The starting design is a helical minibinder of 92 residues, and its target is a DUF4864 domain-containing protein from Rhodobacterales. Every structure and binding outcome here comes from a computer model, not an experiment.

Target sequence: MRNLISARAFSLVVALALAGPAAAQQAEIAETIQRQMDAFLAEDEGAAFGFASPGIQGLFGTPENFGRMVRDGYPMVWSPGDVRFGKLAERGGLWVQNVYVSDAAGAPHLLEYTMEQIDGRWCIAGVRILEMPEAAV

Starting binder sequence: MSELEKKVEELEEAVEEVLENISFEEINPKALKPLFEKMQEIRLLSPEVAEALEEVFKDFFEFLKENPGDIEEARKFFNKKIKKVKKIVKRQ

Predicted starting complex, target first:
């Protein structure tokens, strides 16, 4: 009479296996981006720098250089309002995540985050500001 | 000249702007944005070249940190290191 529990456990395991890796990956990427933005909002440049890839860290050298570049060049990342994650795609062996974000004035921006996984940890390897789609909304 | 070769040349120009805008032995963060943008463009074209450049920049900015005010020596250091990257670019 306990074989029904085993059948339920089997069905659950199969469903997890079929849905798991892609959905978990997208959630991890989004969480990494959100954590860096939260670090900027907390004015914790050291934490924000820690989410950057080793390449980005080497390029800027210090959290302070990185933070000043972000504040001056990416104000919507420095002080983000609402954040929504769009399409995730693989490009050139890297993962590219579209991010819709409002700046401190409430103006919308579309960002392209380039994501890299190193030793099981997701890192931000780049950010581009994209042109917002015209009046398609 | 290939698109990758063009981007590496533009990166070299961005590095020169960083060096030309050092004031009081400090890097101007506004000069770092074009450099960051060129690295992103190169990474999407060639991860191998980008990885080689990341090693160059790690050493370059460490040199600048340890040798503040040695701008001409930093330029020589970068120019020597970038030659190896340019060989990789030509093989692509």
């Amino acid at each position: 009479m306990r074989n029904l529990i085993s059948a339920r456990a089997f069905s659950l395991v199969v469903a997890l296996a079929l849905a798991g890796p892609a959905a978990a990956q997208q959630a991890e990427i989004a969480e990494t981006i959100q954590r860096q933005m939260d670090a900027f909002l907390a004015e914790d440049e050291g934490a924000a720098f820690g989410f950057a890839s080793p390449g980005i860290q080497g390029l800027f050298g210090t959290p302070e250089n990185f933070g000043r570049m972000v504040r001056d060049g990416y104000p919507m990342v420095w002080s983000p309002g609402d954040v929504r994650f769009g399409k995730l795609a693989e490009r050139g062996g890297l993962w590219v995540q579209n991010v819709y974000v409002s700046d401190a004035a409430g103006a919308p921006h579309l960002l392209e985050y380039t994501m890299e996984q190193i030793d099981g940890r997701w890192c931000i390897a780049g950010v581009r500001i994209l042109e917002m789609p015209e009046a398609a909304v | 000249m290939s698109e990758l070769e063009k981007k590496v040349e533009e990166l070299e120009e961005a590095v020169e702007e960083v060096l030309e805008n050092i004031s009081f032995e400090e890097i101007n963060p506004k000069a770092l944005k074009p450099l960051f943008e060129k690295m992103q463009e190169i990474r999407l074209l060639s991860p191998e070249v980008a990885e080689a450049l990341e090693e160059v920049f790690k050493d370059f900015f460490e040199f600048l940190k340890e040798n503040p005010g040695d701008i001409e020596e930093a330029r020589k250091f970068f120019n020597k290191k970038i030659k190896k990257v340019k060989k990789i670019v030509k093989r692509q």

The binder's second helix makes most of the contacts. Its Phe36 sits among the target's Ile56, Leu59, Phe60, Met69, Tyr74 and Gly126, while its Gln40, Arg43 and Leu44 reach the target's strands. From the third helix, the binder's Phe57 and Phe61 rest on target Leu59.

Each mutant is built on the best design so far and compared with it.

## Mutant 1

What does P29R do at the start of the second helix?

Prediction: The modelled interaction gets weaker. Binder Pro29 lies against target Arg68, and with arginine there the binder has no reliable placement. Repulsion between the positive charges may be responsible, so proline stays.

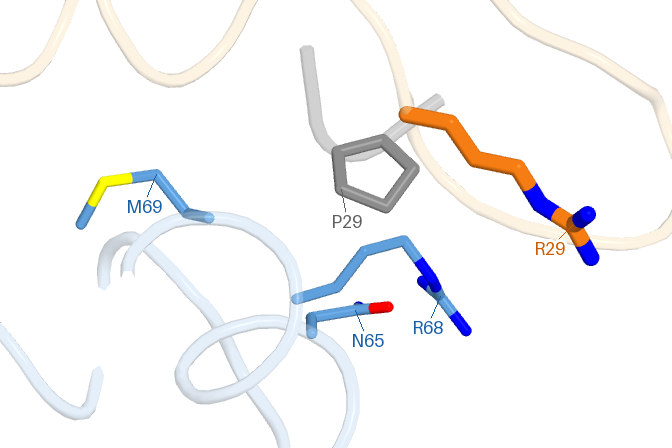
P29R near target Asn65, Arg68 and Met69, with the old side chain gray, the new one orange and target residues blue. These views use one predicted model apiece and draw its polar contacts as dashes; the discussion ignores those that don't recur across predictions.

## Mutant 2

How does E37Y + E54P + F61V fare?

Prediction: It is expected to destabilize the complex severely. Originally, binder Glu37 grazes target Tyr74, Glu54 meets target Gly55, and Phe61 covers target Leu59. The discarded mutant has no dependable pose. Proline could disrupt the third helix and valine offers less surface, but neither is tested alone.

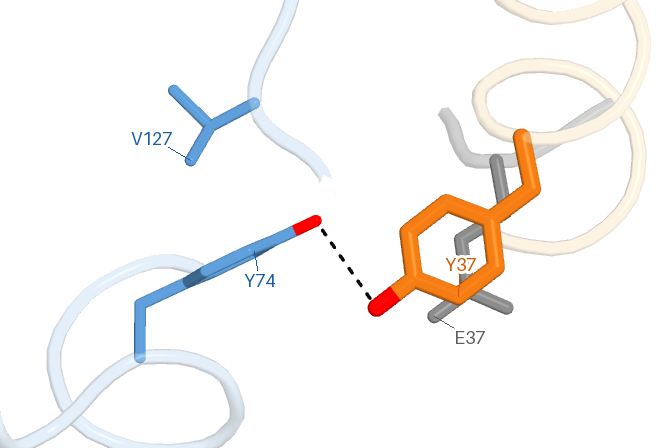
E37Y with target Tyr74 and Val127.

## Mutant 3

What happens with F61K, in the third helix?

Prediction: This substitution is predicted to be very harmful. The binder's ring on target Leu59 is gone, and the model cannot dock the mutant with confidence. A charged side chain probably suits this hydrophobic spot poorly, and lysine is dropped.

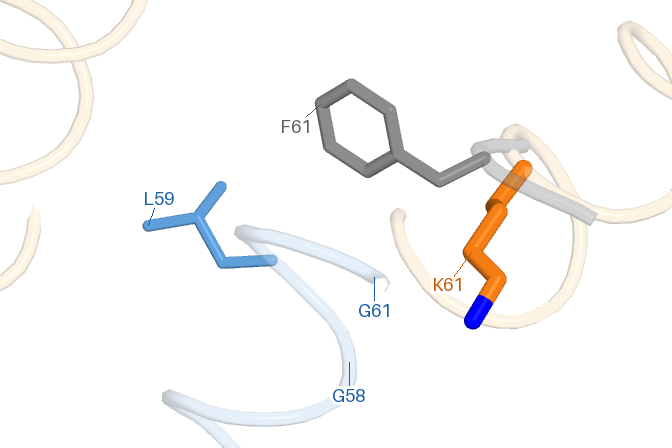
F61K beside target Gly58, Leu59 and Gly61.

## Mutant 4

What comes of I27L + P29E + L32M?

Prediction: The modelled interaction is about as strong as before. Binder Leu27 sits more firmly on target Asn65, and Met32 reaches target Leu59 as well as Phe60. Binder Glu29 meets target Met69, Asp72 and Gly73 instead of Arg68, so proline is evidently not essential there. None of these is kept.

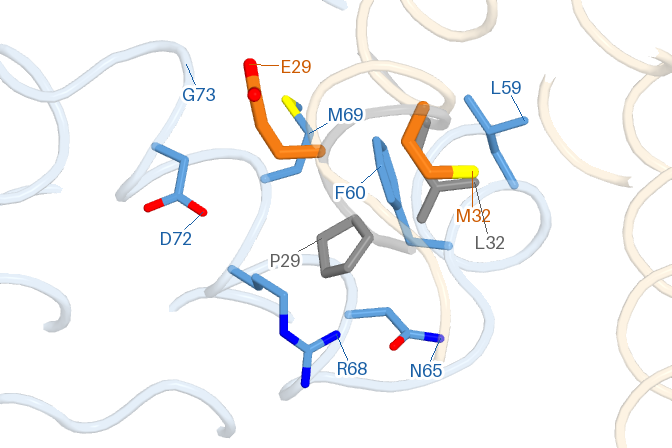
P29E and L32M among target Leu59, Phe60, Arg68, Met69, Asp72 and Gly73.

## Mutant 5

What is the effect of shortening a side chain with Q40N?

Prediction: It is predicted to stabilize the complex greatly. Binder Gln40 hydrogen-bonds to the backbone of target Val127, whereas Asn40 bonds to target Thr114 and still touches Gly126. Binder Arg43 gains contact with target Ala125, though Phe36 loses target Leu59. The shorter amide may let the helix sit better against the strands. Q40N is carried forward.

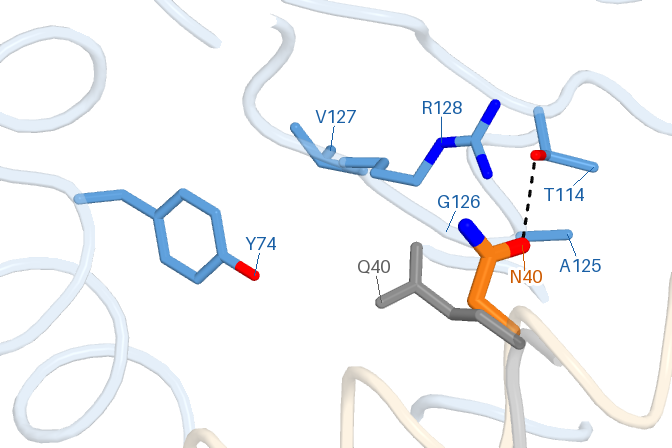
Q40N with target Thr114, Gly126 and Val127.

## Mutant 6

Does F57L change anything?

Prediction: The modelled interaction gets stronger. Binder Leu57 only brushes target Leu59, where phenylalanine packed, but binder Phe36 regains its contact with that residue. Perhaps the smaller side chain relieves crowding while staying hydrophobic. F57L joins the best design so far.

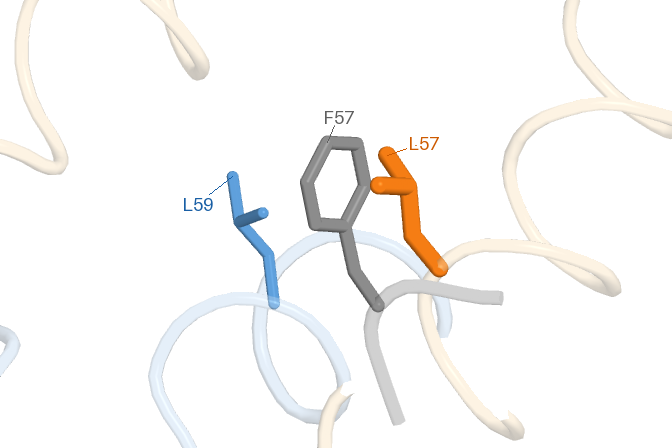
F57L next to target Leu59.

## Mutant 7

Where does P29S + R43S + P47V lead?

Prediction: The trio is expected to be very harmful, and it is rejected. Beforehand, binder Pro29 touches target Asn65 and Arg68, and Pro47 skims target Gly92. Binder Arg43 lies on target Leu94 and hydrogen-bonds to the Ala125 backbone. No convincing pose emerges afterward. Serine may be too short to cover Leu94, though the effects cannot be separated.

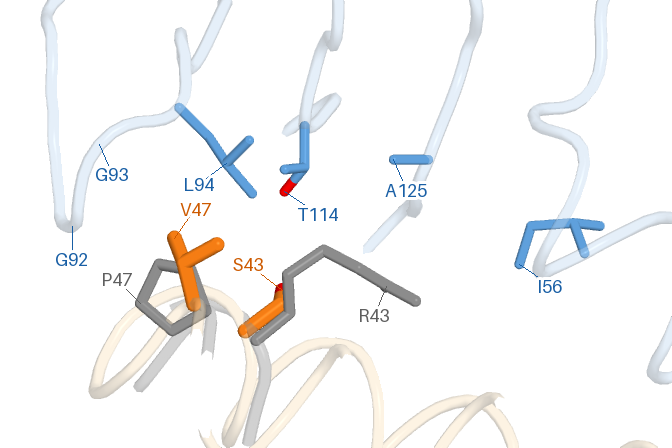
R43S and P47V near target Gly92, Leu94 and Ala125.

## Mutant 8

What about L32F + L44N + E54Y?

Prediction: The modelled interaction becomes much weaker, so these are set aside. Binder Leu32 normally meets target Phe60, Leu44 lightly touches the target's strands, and Glu54 meets target Gly55. The new rings may be too bulky, but the mutant's placement is too uncertain to tell.

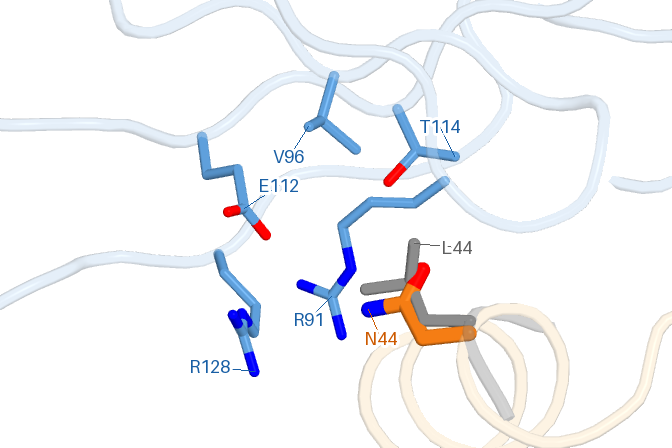
L44N, overlaid on the earlier design's pose, with target Arg91, Val96, Glu112, Thr114 and Arg128.

## Mutant 9

How does the complex respond to R43L + P47R + F61M?

Prediction: Together they are predicted to stabilize it. Binder Leu43 gives up the hydrogen bond to target Ala125 but stays on Leu94, a natural hydrophobic partner. Binder Arg47 forms a salt bridge with target Glu116, as Arg43 did at the start, and Met61 keeps target Leu59 covered. Binder Met39 also gains Leu59 as Phe36 loses it, and binder Leu44 settles on target Arg91 and Thr114. All three are kept, with the credit shared.

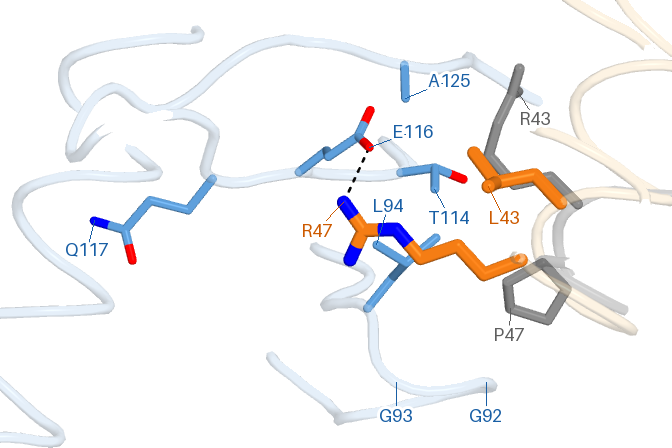
R43L and P47R with target Gly92, Leu94, Glu116 and Ala125.

## Mutant 10

Does reversing a loop charge with E26K matter?

Prediction: It is predicted to be harmless, with no gain. Neither side chain holds a lasting contact with the target. Elsewhere, binder Pro29 picks up target Asn65 and binder Leu44 leaves target Arg91. The change is not adopted here.

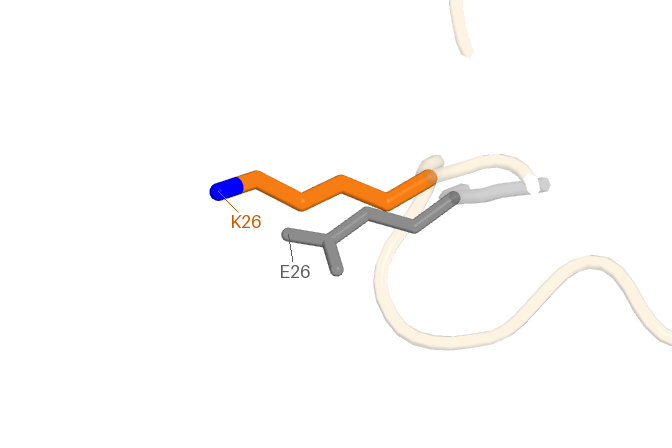
E26K, with no target residue close enough to draw.

## Mutant 11

And what of E26K + E54D + K65I?

Prediction: This combination is predicted to be helpful, and all three are carried forward. Binder Ile65 packs on target Gly61, where lysine had no steady partner, and Asp54 keeps the contact with target Gly55. Binder Leu32, Leu57 and Met61 gain target Asn65, Leu59 and Phe60 respectively, while binder Met39 loses Leu59.

Since E26K was neutral alone, the benefit probably comes from one or both of the others. Glycine leaves backbone exposed, which a hydrophobic side chain like isoleucine can lie against.

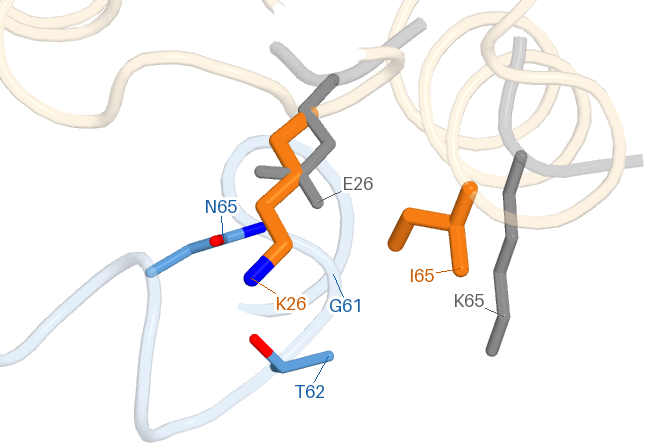
K65I and E26K, with target Gly61, Thr62 and Asn65.

## Mutant 12

What follows from K33L + M61F + F77L?

Prediction: They are expected to destabilize the complex substantially and are not kept. Binder Leu33 still touches target Gly73 and Tyr74, but lacks lysine's contact with Met69 and its hydrogen bond to the Gly73 backbone. Binder Phe61 retains target Leu59 but misses Phe60, and Ile65 comes off target Gly61. Binder position 77 stays away from the interface. The lost hydrogen bond is one plausible cause.

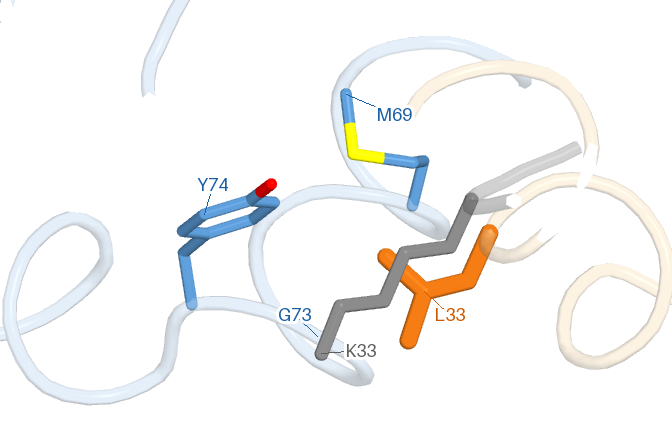
K33L beside target Met69, Gly73 and Tyr74.

## Mutant 13

Does K6R, in the first helix, make a difference?

Prediction: Modelled binding is essentially unchanged. The charge is conserved and neither side chain engages the target, so lysine remains.

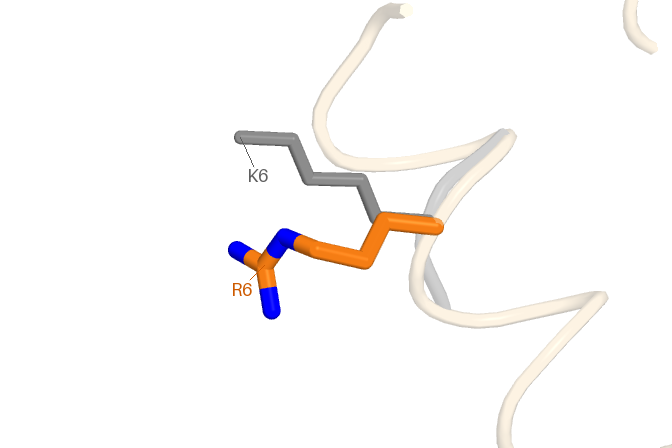
K6R, with no target residue near enough to show.

## Mutant 14

What does trimming a side chain with K58A do?

Prediction: The substitution is expected to be neutral. Binder Ala58 touches target Gly58 just as lysine does, suggesting that the long, charged end contributes little. It is not taken forward.

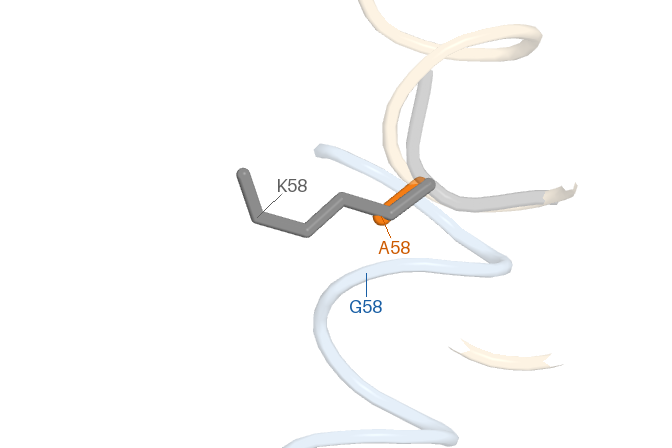
K58A against target Gly58.

## Mutant 15

How does the charge swap E51K play out?

Prediction: The modelled interaction gets neither stronger nor weaker. Binder position 51 has no consistent target partner with either charge, and glutamate stays.

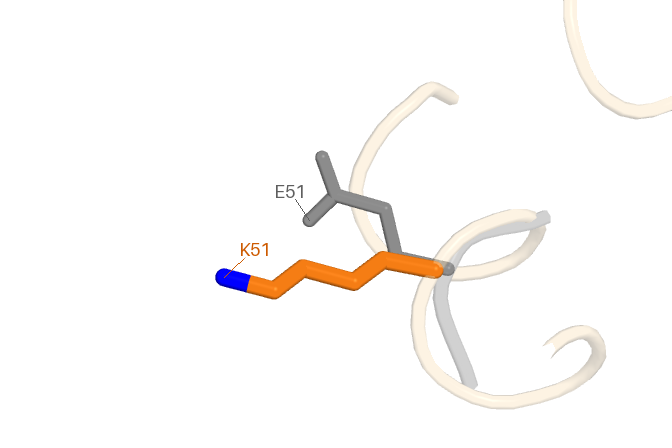
E51K, with no target residue within drawing range.

## Mutant 16

What results from L32Y + L43M + D54N?

Prediction: The set is predicted to be highly harmful and is dropped. Binder Tyr32 adds a hydrogen bond to target Asn65, Met43 adds contact with target Ala125, and Asn54 stays on target Gly55. However, binder Lys30, Leu57 and Met61 lose target Asp72, Leu59 and Phe60 respectively. The larger tyrosine may wedge the surfaces apart, so that local gains cost packing elsewhere.

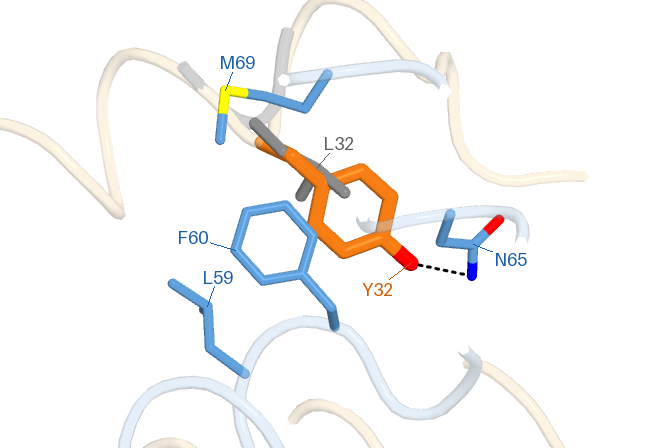
L32Y among target Leu59, Phe60, Asn65 and Met69.

## Mutant 17

What do the hydrophobic swaps L32I + F36L + L43I bring?

Prediction: The modelled interaction gets far weaker, and none is retained. Binder Leu36 keeps target Leu59, Phe60 and Met69 but cannot match phenylalanine's reach to Ile56, Tyr74, Gly126 and Val127. Binder Ile32 loses target Asn65, while Ile43 stays on target Leu94. An underfilled pocket around binder position 36 is a likely explanation, though that change is not isolated.

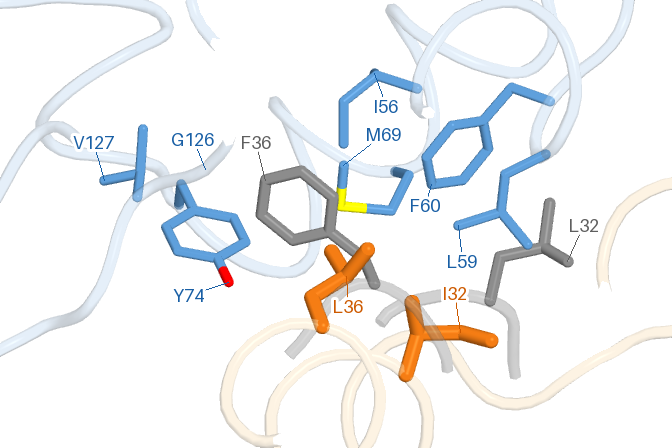
F36L and L32I with target Ile56, Leu59, Phe60, Met69, Tyr74, Gly126 and Val127.

## Mutant 18

How does L43W + L44R + M61H turn out?

Prediction: It is expected to destabilize the complex strongly and is rejected. Binder Arg44, replacing a leucine on target Arg91, forms a salt bridge with target Glu112 but sits close to the positive Arg91 and Arg128. Binder Trp43 still meets target Leu94, and His61 trades packing on target Leu59 for a hydrogen bond to its backbone. Binder Lys33 loses its bond to target Gly73. Repulsion and poorer packing may outweigh the new polar contacts.

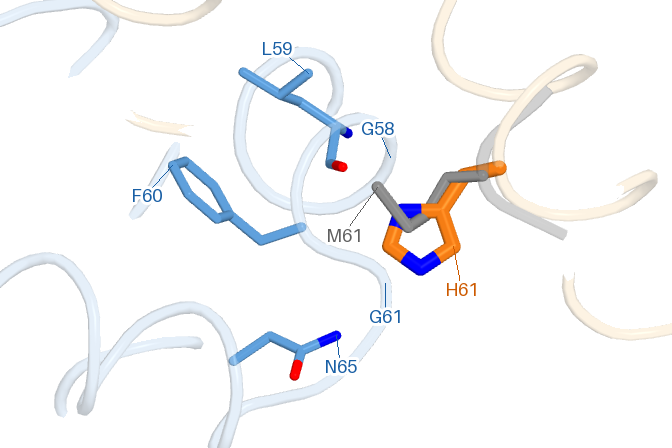
M61H near target Gly58, Leu59, Phe60, Gly61 and Asn65.

## What this target wants

The best design overall is mutant 11, carrying E26K + Q40N + R43L + P47R + E54D + F57L + F61M + K65I. Its interface is modelled with confidence, and its predicted binding is far stronger than the starting design's.

Final binder sequence: MSELEKKVEELEEAVEEVLENISFEKINPKALKPLFEKMNEILLLSREVAEALDEVLKDFMEFLIENPGDIEEARKFFNKKIKKVKKIVKRQ

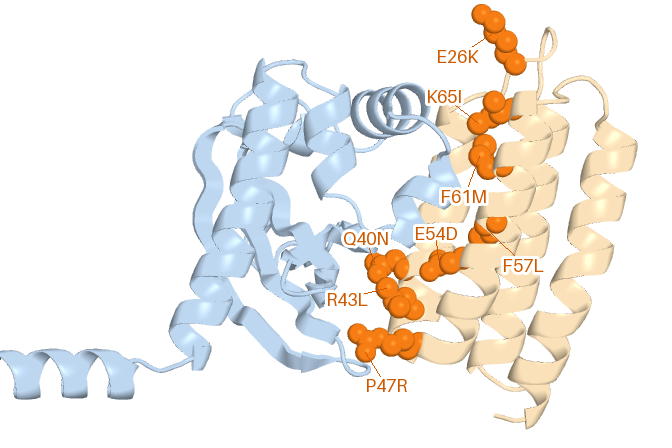
The final complex, with the target pale blue, the binder pale orange and side chains that differ from the start as orange spheres.

The predictions favor a hydrophobic center around target Leu59 and Phe60. Binder Phe36 fills the pocket with its ring, supported by Leu32, Leu35, Leu57 and Met61, while Ile65 covers target Gly61.

Around that center, they favor well-placed polar groups. The clearest case is the short amide of binder Asn40, bonded to target Thr114. Binder Lys33 bonds to the backbone of target Gly73, and binder Arg47, in the final model, to that of target Gly93. Leucines at binder positions 43 and 44 suit target Leu94 and Arg91.

The predictions argue against lysine at binder position 61 and arginine at 29. More tentatively, since the evidence comes from combined substitutions, they disfavor a smaller residue at 36, aromatic rings at 32, leucine at 33, and arginine at 44 beside the target's own arginines. The changes tried alone at binder positions 6, 26, 51 and 58 make little predicted difference.